Mutating a nanobody against an N-acetyltransferase

The target is an N-acetyltransferase from an Actinomycetes bacterium: MTQAEQVQHVPERSRFELACTGGPAVLTYVRTGDRVVLDHTLVPAACEGQGLGSALARAALTWASQEGLVVVPQCWFVRGWIERHHGEIALTTA

The starting nanobody, numbered sequentially along its chain, is: QVQLVESGGGLVQAGGSLRLSCTASGYEFSRFYLAWYRQAPGKERELVAAIYMDGYTNYADSVKGRFTISRDNTKNTVSLQMDSLKPEDTAVYYCNALTDDSYEERNYNFWGQGTQVTVSS

The two are predicted to dock like this:
């Protein structure tokens, strides 16, 4: 519910974070200029089944859209998210 | 399937130290989020410490300042140095390794079989 609003973008670590008992769930990326590769979505076992991966994907893709980036959804979870939420976020993908 | 092997458990007096190690064969740990969990009799398994692929670490409040997680990617090893041990630290300690595989479109979640740590007063 408030999970998406709690996602923190940590540019100095090239990742998005969401609080989880014992350590954040993360979505990591590699940015080169106007291109961003979304490569990993990792949710600690203690926090599985709580929608954290979806909240991370929404936040990262919303950010990439707002920045005008070309998204490379290398992470399989992010690719599936984009397909399931087709049209919700204006994306340029490669 | 990957097997995680823990070692270093045992019996130790309160105030003592132990070092746990977890090694995997056949996989490169560098792509894994690695963690130690523990489970005492009659309690739920709880996170003790975690180390992310970029080296970021996180600890349960009950062990902060006493335990140190580290990884050696060249030896495919994650370790837990446990200092100032207390009877409350008595538990079976489990190694956990998580990664994703976008080619196979799945997550991998591996657990070791556990190693007993017993801290006597």
């Amino acid at each position: 519910m408030t999970q998406a609003e709690q996602v923190q973008h940590v540019p100095e670590r090239s990742r998005f974070e969401l609080a989880c008992t014992g350590g954040p769930a993360v979505l990591t990326y590699v940015r080169t200029g106007d291109r961003v590769v979304l490569d990993h979505t990792l949710v600690p076992a203690a926090c599985e089944g709580q929608g954290l991966g979806s909240a991370l994907a929404r936040a990262a893709l919303t950010w990439a859209s707002q920045e005008g980036l070309v998204v490379v959804p290398q992470c399989w979870f992010v690719r599936g998210w984009i397909e399931r939420h087709h049209g919700e976020i204006a994306l340029t993908t490669a | 399937q990957v097997q995680l092997v823990e070692s270093g458990g045992g019996l130790v007096q309160a105030g003592g130290s132990l070092r746990l190690s977890c090694t995997a064969s056949g996989y490169e740990f560098s792509r894994f989020y690695l963690a130690w969990y523990r489970q005492a009799p009659g309690k739920e398994r709880e996170l003790v410490a975690a180390i992310y692929m970029d080296g970021y670490t996180n600890y349960a409040d009950s062990v902060k300042g006493r335990f140190t997680i580290s990884r050696d990617n060249t030896k495919n090893t994650v370790s837990l140095q446990m200092d100032s041990l207390k009877p409350e630290d008595t538990a079976v300690y489990y190694c956990n390794a998580l990664t994703d595989d976008s080619y196979e479109e799945r997550n991998y979640n591996f657990w070791g079989q556990g190693t007993q740590v017993t801290v006597s007063s």

All structures and binding changes here are computed predictions, not measurements.

The first step changes the nanobody's Y to H at position 56, N to G at 96 and E to Q at 105. Y56 in CDR2 rests on target R13 and P24, N96 grazes target A45, and E105 in CDR3 lies against target W76 and forms a salt bridge with R79. The modelled interface deteriorates sharply, leaving no reliable pose. Glutamine's lack of charge may contribute.

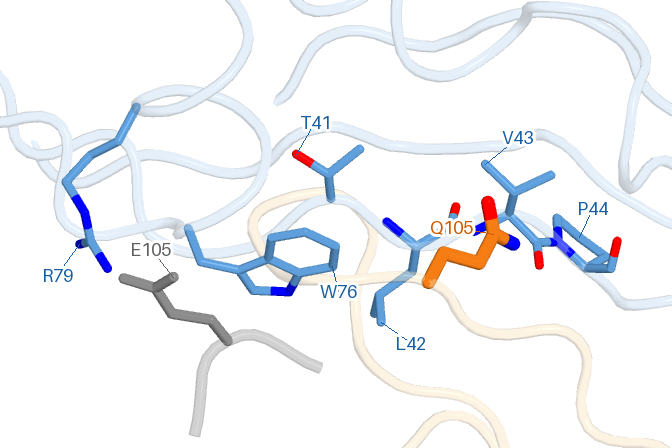
E to Q at 105, overlaid on the earlier pose near target W76 and R79, with the old side chain gray, the new orange and the target blue. Here and below, any dashes link polar atoms that lie close in one sampled model; the description keeps to bonds found in a majority of the models.

The next step, again from the starting design, makes Y to V at 56 and S to P at 102. S102 in CDR3 hydrogen-bonds to the target backbone at Q74 and W76, and through its own backbone to R79. Expected affinity falls steeply, and placement becomes uncertain. Proline, lacking a hydroxyl and a backbone NH, could disrupt this network.

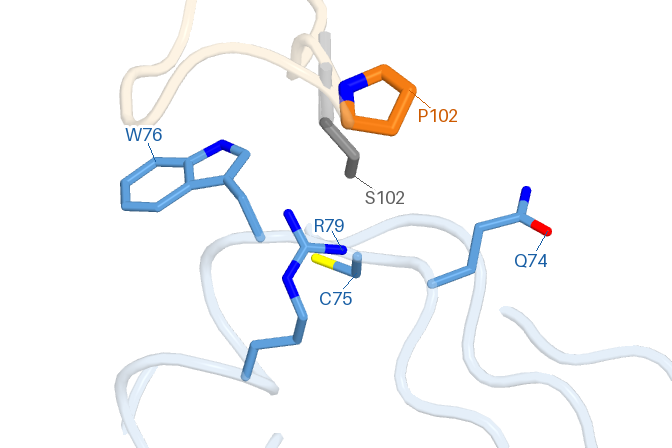
S to P at 102, beside target Q74, C75, W76 and R79.

Step three combines R to Y at 31, N to H at 58 and E to Y at 104. Only N58, in CDR2, has steady contacts, lying along target G22 and G23 and hydrogen-bonding to the G22 backbone. The modelled interface improves, and this design becomes the incumbent, the base for further mutations.

H58 lies against target G23 and P24, where a flat ring plausibly suits the exposed backbone. Nanobody Y33 gains a bond to G22, and D54 adds a salt bridge to target R13, although two CDR3 hydrogen bonds disappear. Neither new tyrosine makes steady contact, but the three mutations cannot be credited separately.

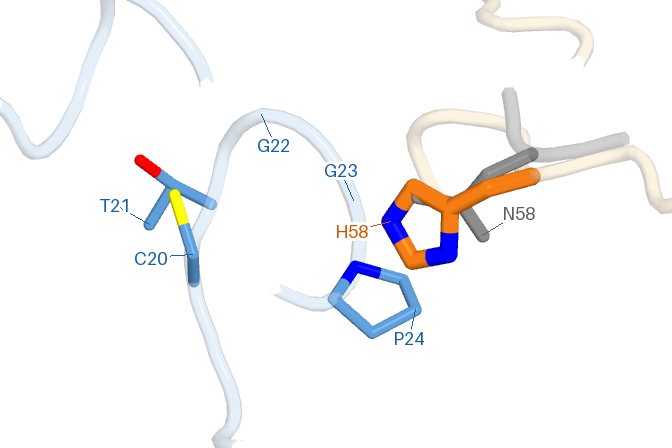
N to H at 58, beside target G22, G23 and P24.

Step four makes Y to V at 52, Y to S at 56 and L to P at 98. Y52 in CDR2 covers target P24 and V26 and bonds to the P24 backbone, Y56 touches R13, R15 and P24, and L98 in CDR3 meets V43 and P44. The mutations are expected to reduce affinity greatly, and no dependable pose emerges. Proline may distort CDR3 while two other contacts shrink.

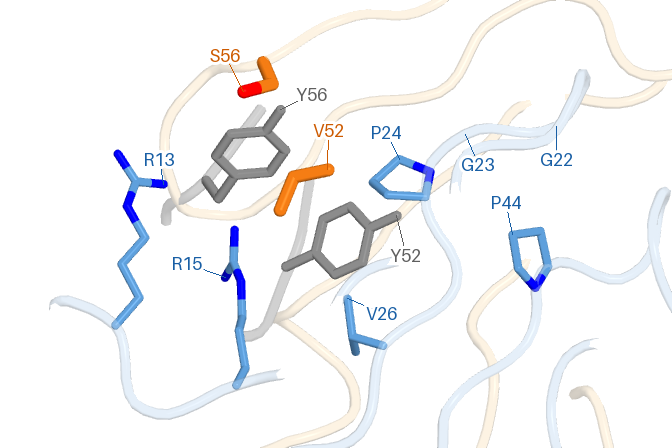
Y to V at 52 and Y to S at 56, near target R13, R15, P24 and V26.

Step five pairs D to Y at 54 with Y to L at 56. Both CDR2 residues contact target R13 and R15, the aspartate through salt bridges. The modelled interface deteriorates badly, with no trustworthy pose. Removing the negative charge beside two arginines is a likely cost.

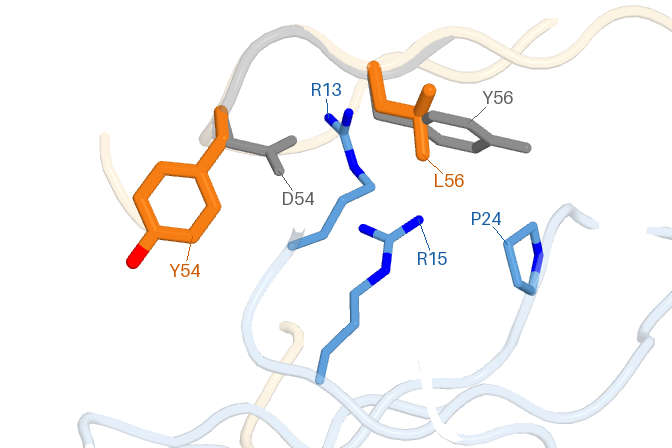
D to Y at 54 and Y to L at 56, overlaid on the earlier pose near target R13, R15 and P24.

In step six, Y to G at 56 accompanies N to E at 107, a CDR3 residue that brushes target T41 and W76. Predicted affinity drops far below the incumbent's, and the pose is unresolved. Glycine leaves no side chain against the target arginines, though the added charge could also matter.

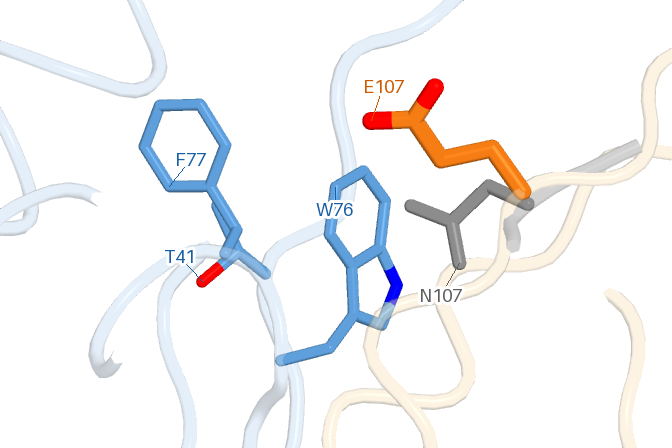
N to E at 107, overlaid on the earlier pose near target T41, W76 and F77.

Step seven makes F to N at 32, a CDR1 position without steady target contact, and Y to A at 52, which faces target P24 and V26. The modelled interface deteriorates severely and cannot be placed with confidence. Alanine may fill too little space, or F32 may support its own loop.

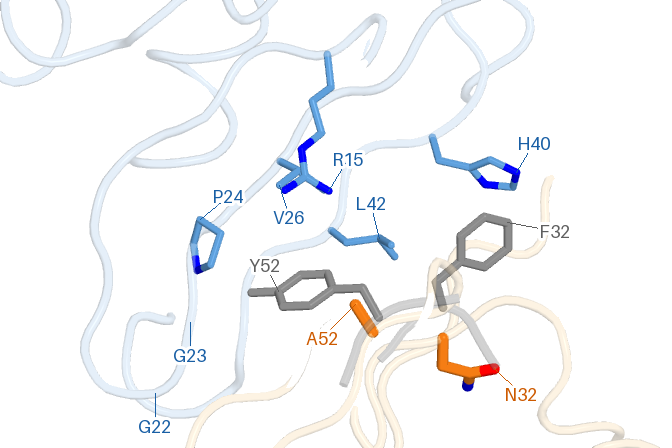
F to N at 32 and Y to A at 52, near target P24, V26 and L42.

Step eight introduces A to R at 50 and H to R at 58. These CDR2 residues face the target's glycine loop, A50 grazing G22 and H58 meeting G23 and P24. A large loss of affinity is expected, with no settled pose. Two long, charged side chains may crowd this close approach.

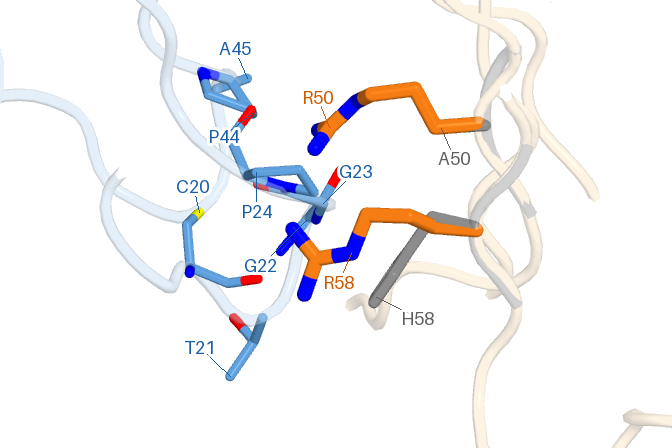
A to R at 50 and H to R at 58, overlaid on the earlier pose near target G22, G23 and P24.

Step nine couples H to L at 58, on the same target loop, with E to Q at 105, the partner of target R79. The modelled interface deteriorates greatly, and the pose is again unreliable. Both designs with Q105 fare poorly, suggesting that the salt bridge matters, though neither isolates it.

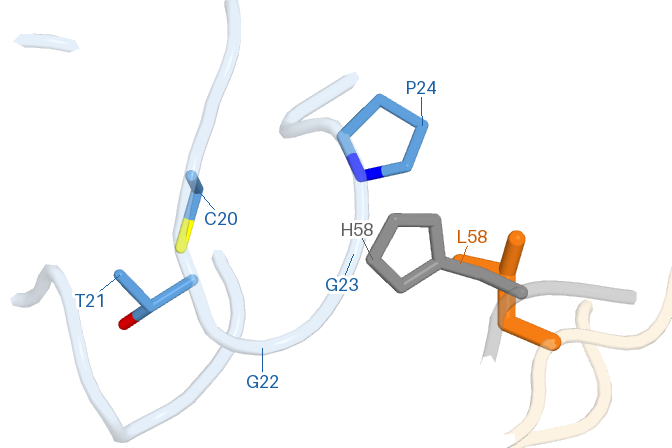
H to L at 58, beside target G22, G23 and P24.

Step ten makes N to L at 96 and R to Y at 106, where the old residues only skim target A45 and W76, respectively. This is expected to reduce affinity sharply, and no convincing pose remains. Such slight contacts do not explain the result.

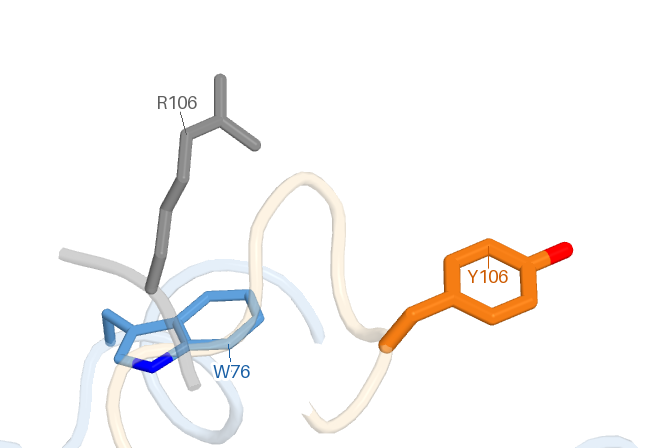
R to Y at 106, overlaid on the earlier pose near target W76.

Step eleven makes Y to R at 52 and Y to G at 56, replacing both rings that flank target P24. The modelled interface deteriorates steeply, leaving the placement in doubt. The new arginine might be repelled by target R15, while glycine offers little packing.

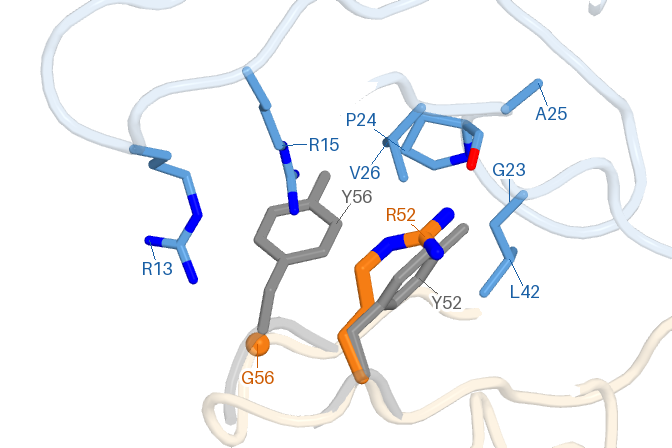
Y to R at 52 and Y to G at 56, overlaid on the earlier pose near target R13, R15 and P24.

Step twelve makes Y to V at both 52 and 56, the tyrosines spanning target R13, R15, P24 and V26. The modelled interface improves greatly, and this design is the new incumbent.

V52 packs against target R15 and V56 against R13. Nanobody Y33 leaves G22 and P44 to take over the former role of Y52, bonding to the P24 backbone and touching V26. Framework Y37 gains a bond to the target's A45 backbone. The compact valines apparently make room for Y33 while retaining some packing. Each appeared earlier in a poor design, so they may work only together, or their earlier companions, including prolines, may have masked a benefit.

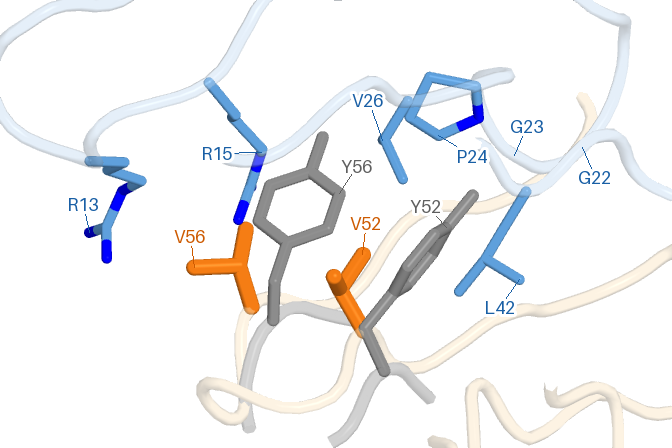
Y to V at 52 and 56, near target R13, R15, P24 and V26.

Step thirteen makes A to S at 50, which grazes target G22 and G23, and D to E at 101, which grazes target W76. Expected affinity falls markedly. S50 gains a hydrogen bond to the G22 backbone, but nanobody S102 loses its bond to Q74 and E105 its salt bridge to R79. The new bond apparently cannot offset a loosened CDR3.

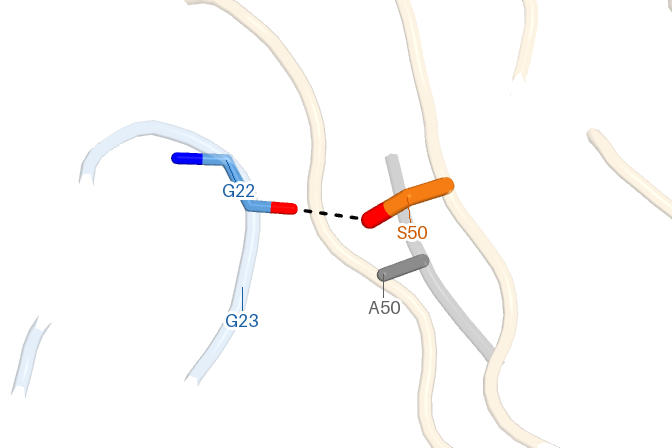
A to S at 50, beside target G22 and G23.

Step fourteen combines V to Y at 56, H to L at 58 and S to Y at 102. The old residues contact target R13, the G23 and P24 pair, and Q74, W76 and R79, respectively. The modelled interface deteriorates heavily, yielding no credible pose. Tyrosine may be too bulky for the serine's niche, although the other mutations cloud this inference.

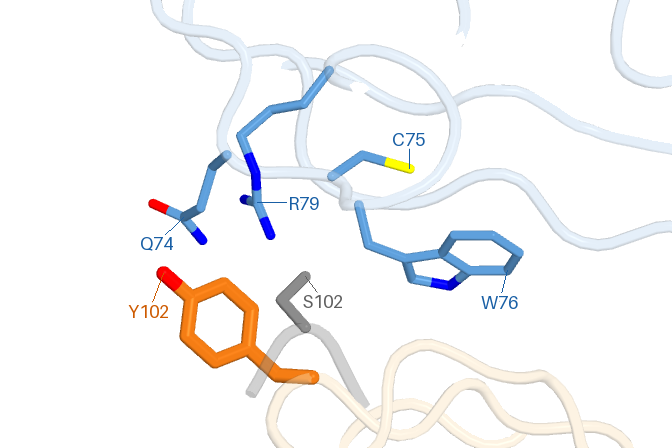
S to Y at 102, beside target Q74, C75, W76 and R79.

Step fifteen makes Y to Q at 33 and S to N at 102. Y33 in CDR1 bonds to target P24 and covers V26 and L42, while S102 holds the backbone around W76. The pair is expected to reduce affinity substantially, and the pose becomes indeterminate. Both replacements can form hydrogen bonds, so shape and reach probably matter too.

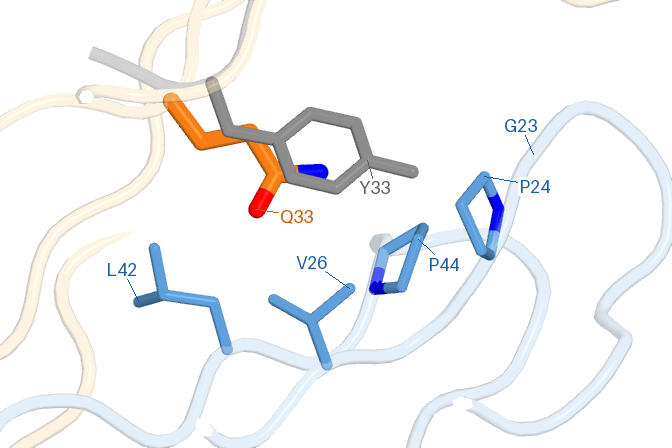
Y to Q at 33, near target P24, V26 and L42.

Step sixteen makes D to N at 100 and D to E at 101 in CDR3. D100 bonds to target H40 and touches L42, while D101 skims W76. The modelled interface deteriorates considerably. N100 keeps the aspartate's contacts, yet S102 loses bonds to target Q74 and R79, and N107 its bond to W76. Both designs with E101 lose the Q74 bond, hinting that the longer side chain disturbs the loop.

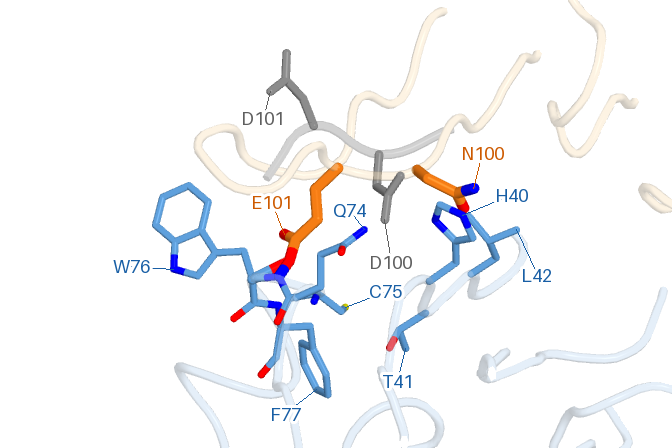
D to N at 100 and D to E at 101, near target H40, L42 and W76.

Step seventeen makes V to Y at 52 and 56, which touch target R15 and R13, and T to V at 99, which brushes target L42. Predicted affinity declines sharply. The tyrosines return to P24, nanobody Y33 retreats to G22 and P44, and V99 makes no steady contact. This reversal supports the idea that the valines make room for Y33, though V99 may share the cost.

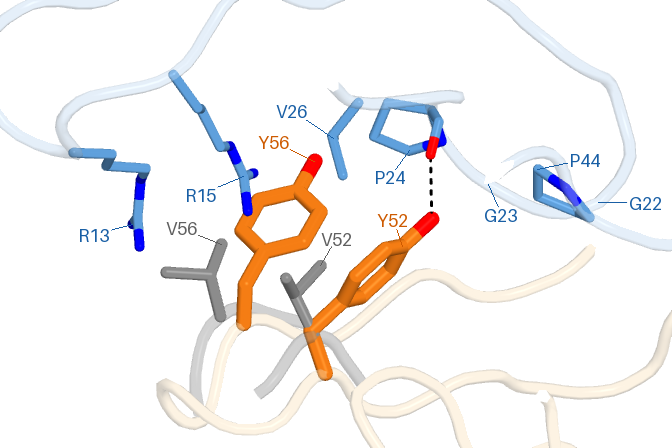
V to Y at 52 and 56, near target R13, R15, P24 and V26.

The best design is that of step twelve, carrying Y31, V52, V56, H58 and Y104, with a confidently modelled interface far better than the starting one: QVQLVESGGGLVQAGGSLRLSCTASGYEFSYFYLAWYRQAPGKERELVAAIVMDGVTHYADSVKGRFTISRDNTKNTVSLQMDSLKPEDTAVYYCNALTDDSYYERNYNFWGQGTQVTVSS

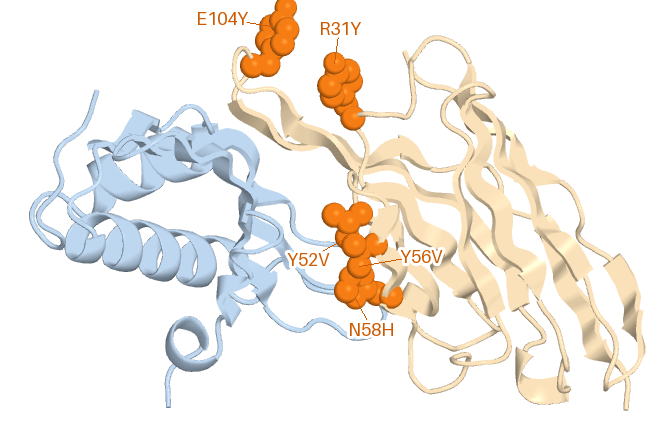
The final complex, with the target pale blue, the nanobody pale orange and the mutated side chains as orange spheres.

Against this target, the predictions favor an aromatic residue at nanobody position 33 that reaches the P24 backbone and covers V26 and L42. They favor compact valines together at 52 and 56, an acid at 54 for target R13 and R15, and histidine at 58 against G23 and P24. Framework Y37, L47 and W111 hold the target's P44 to A46 stretch. In CDR3, the preferred arrangement keeps D100 at target H40, a small hydroxyl side chain at 102 against the Q74 and W76 backbone, N107 on W76 and an acid at 105 for R79.

The predictions disfavor designs with prolines at 98 or 102, arginines at 50, 52 or 58, glycine at 56, glutamate at 101 or neutral replacements for the salt-bridging acids. All of these were tried alongside other mutations, so each individual penalty remains an inference.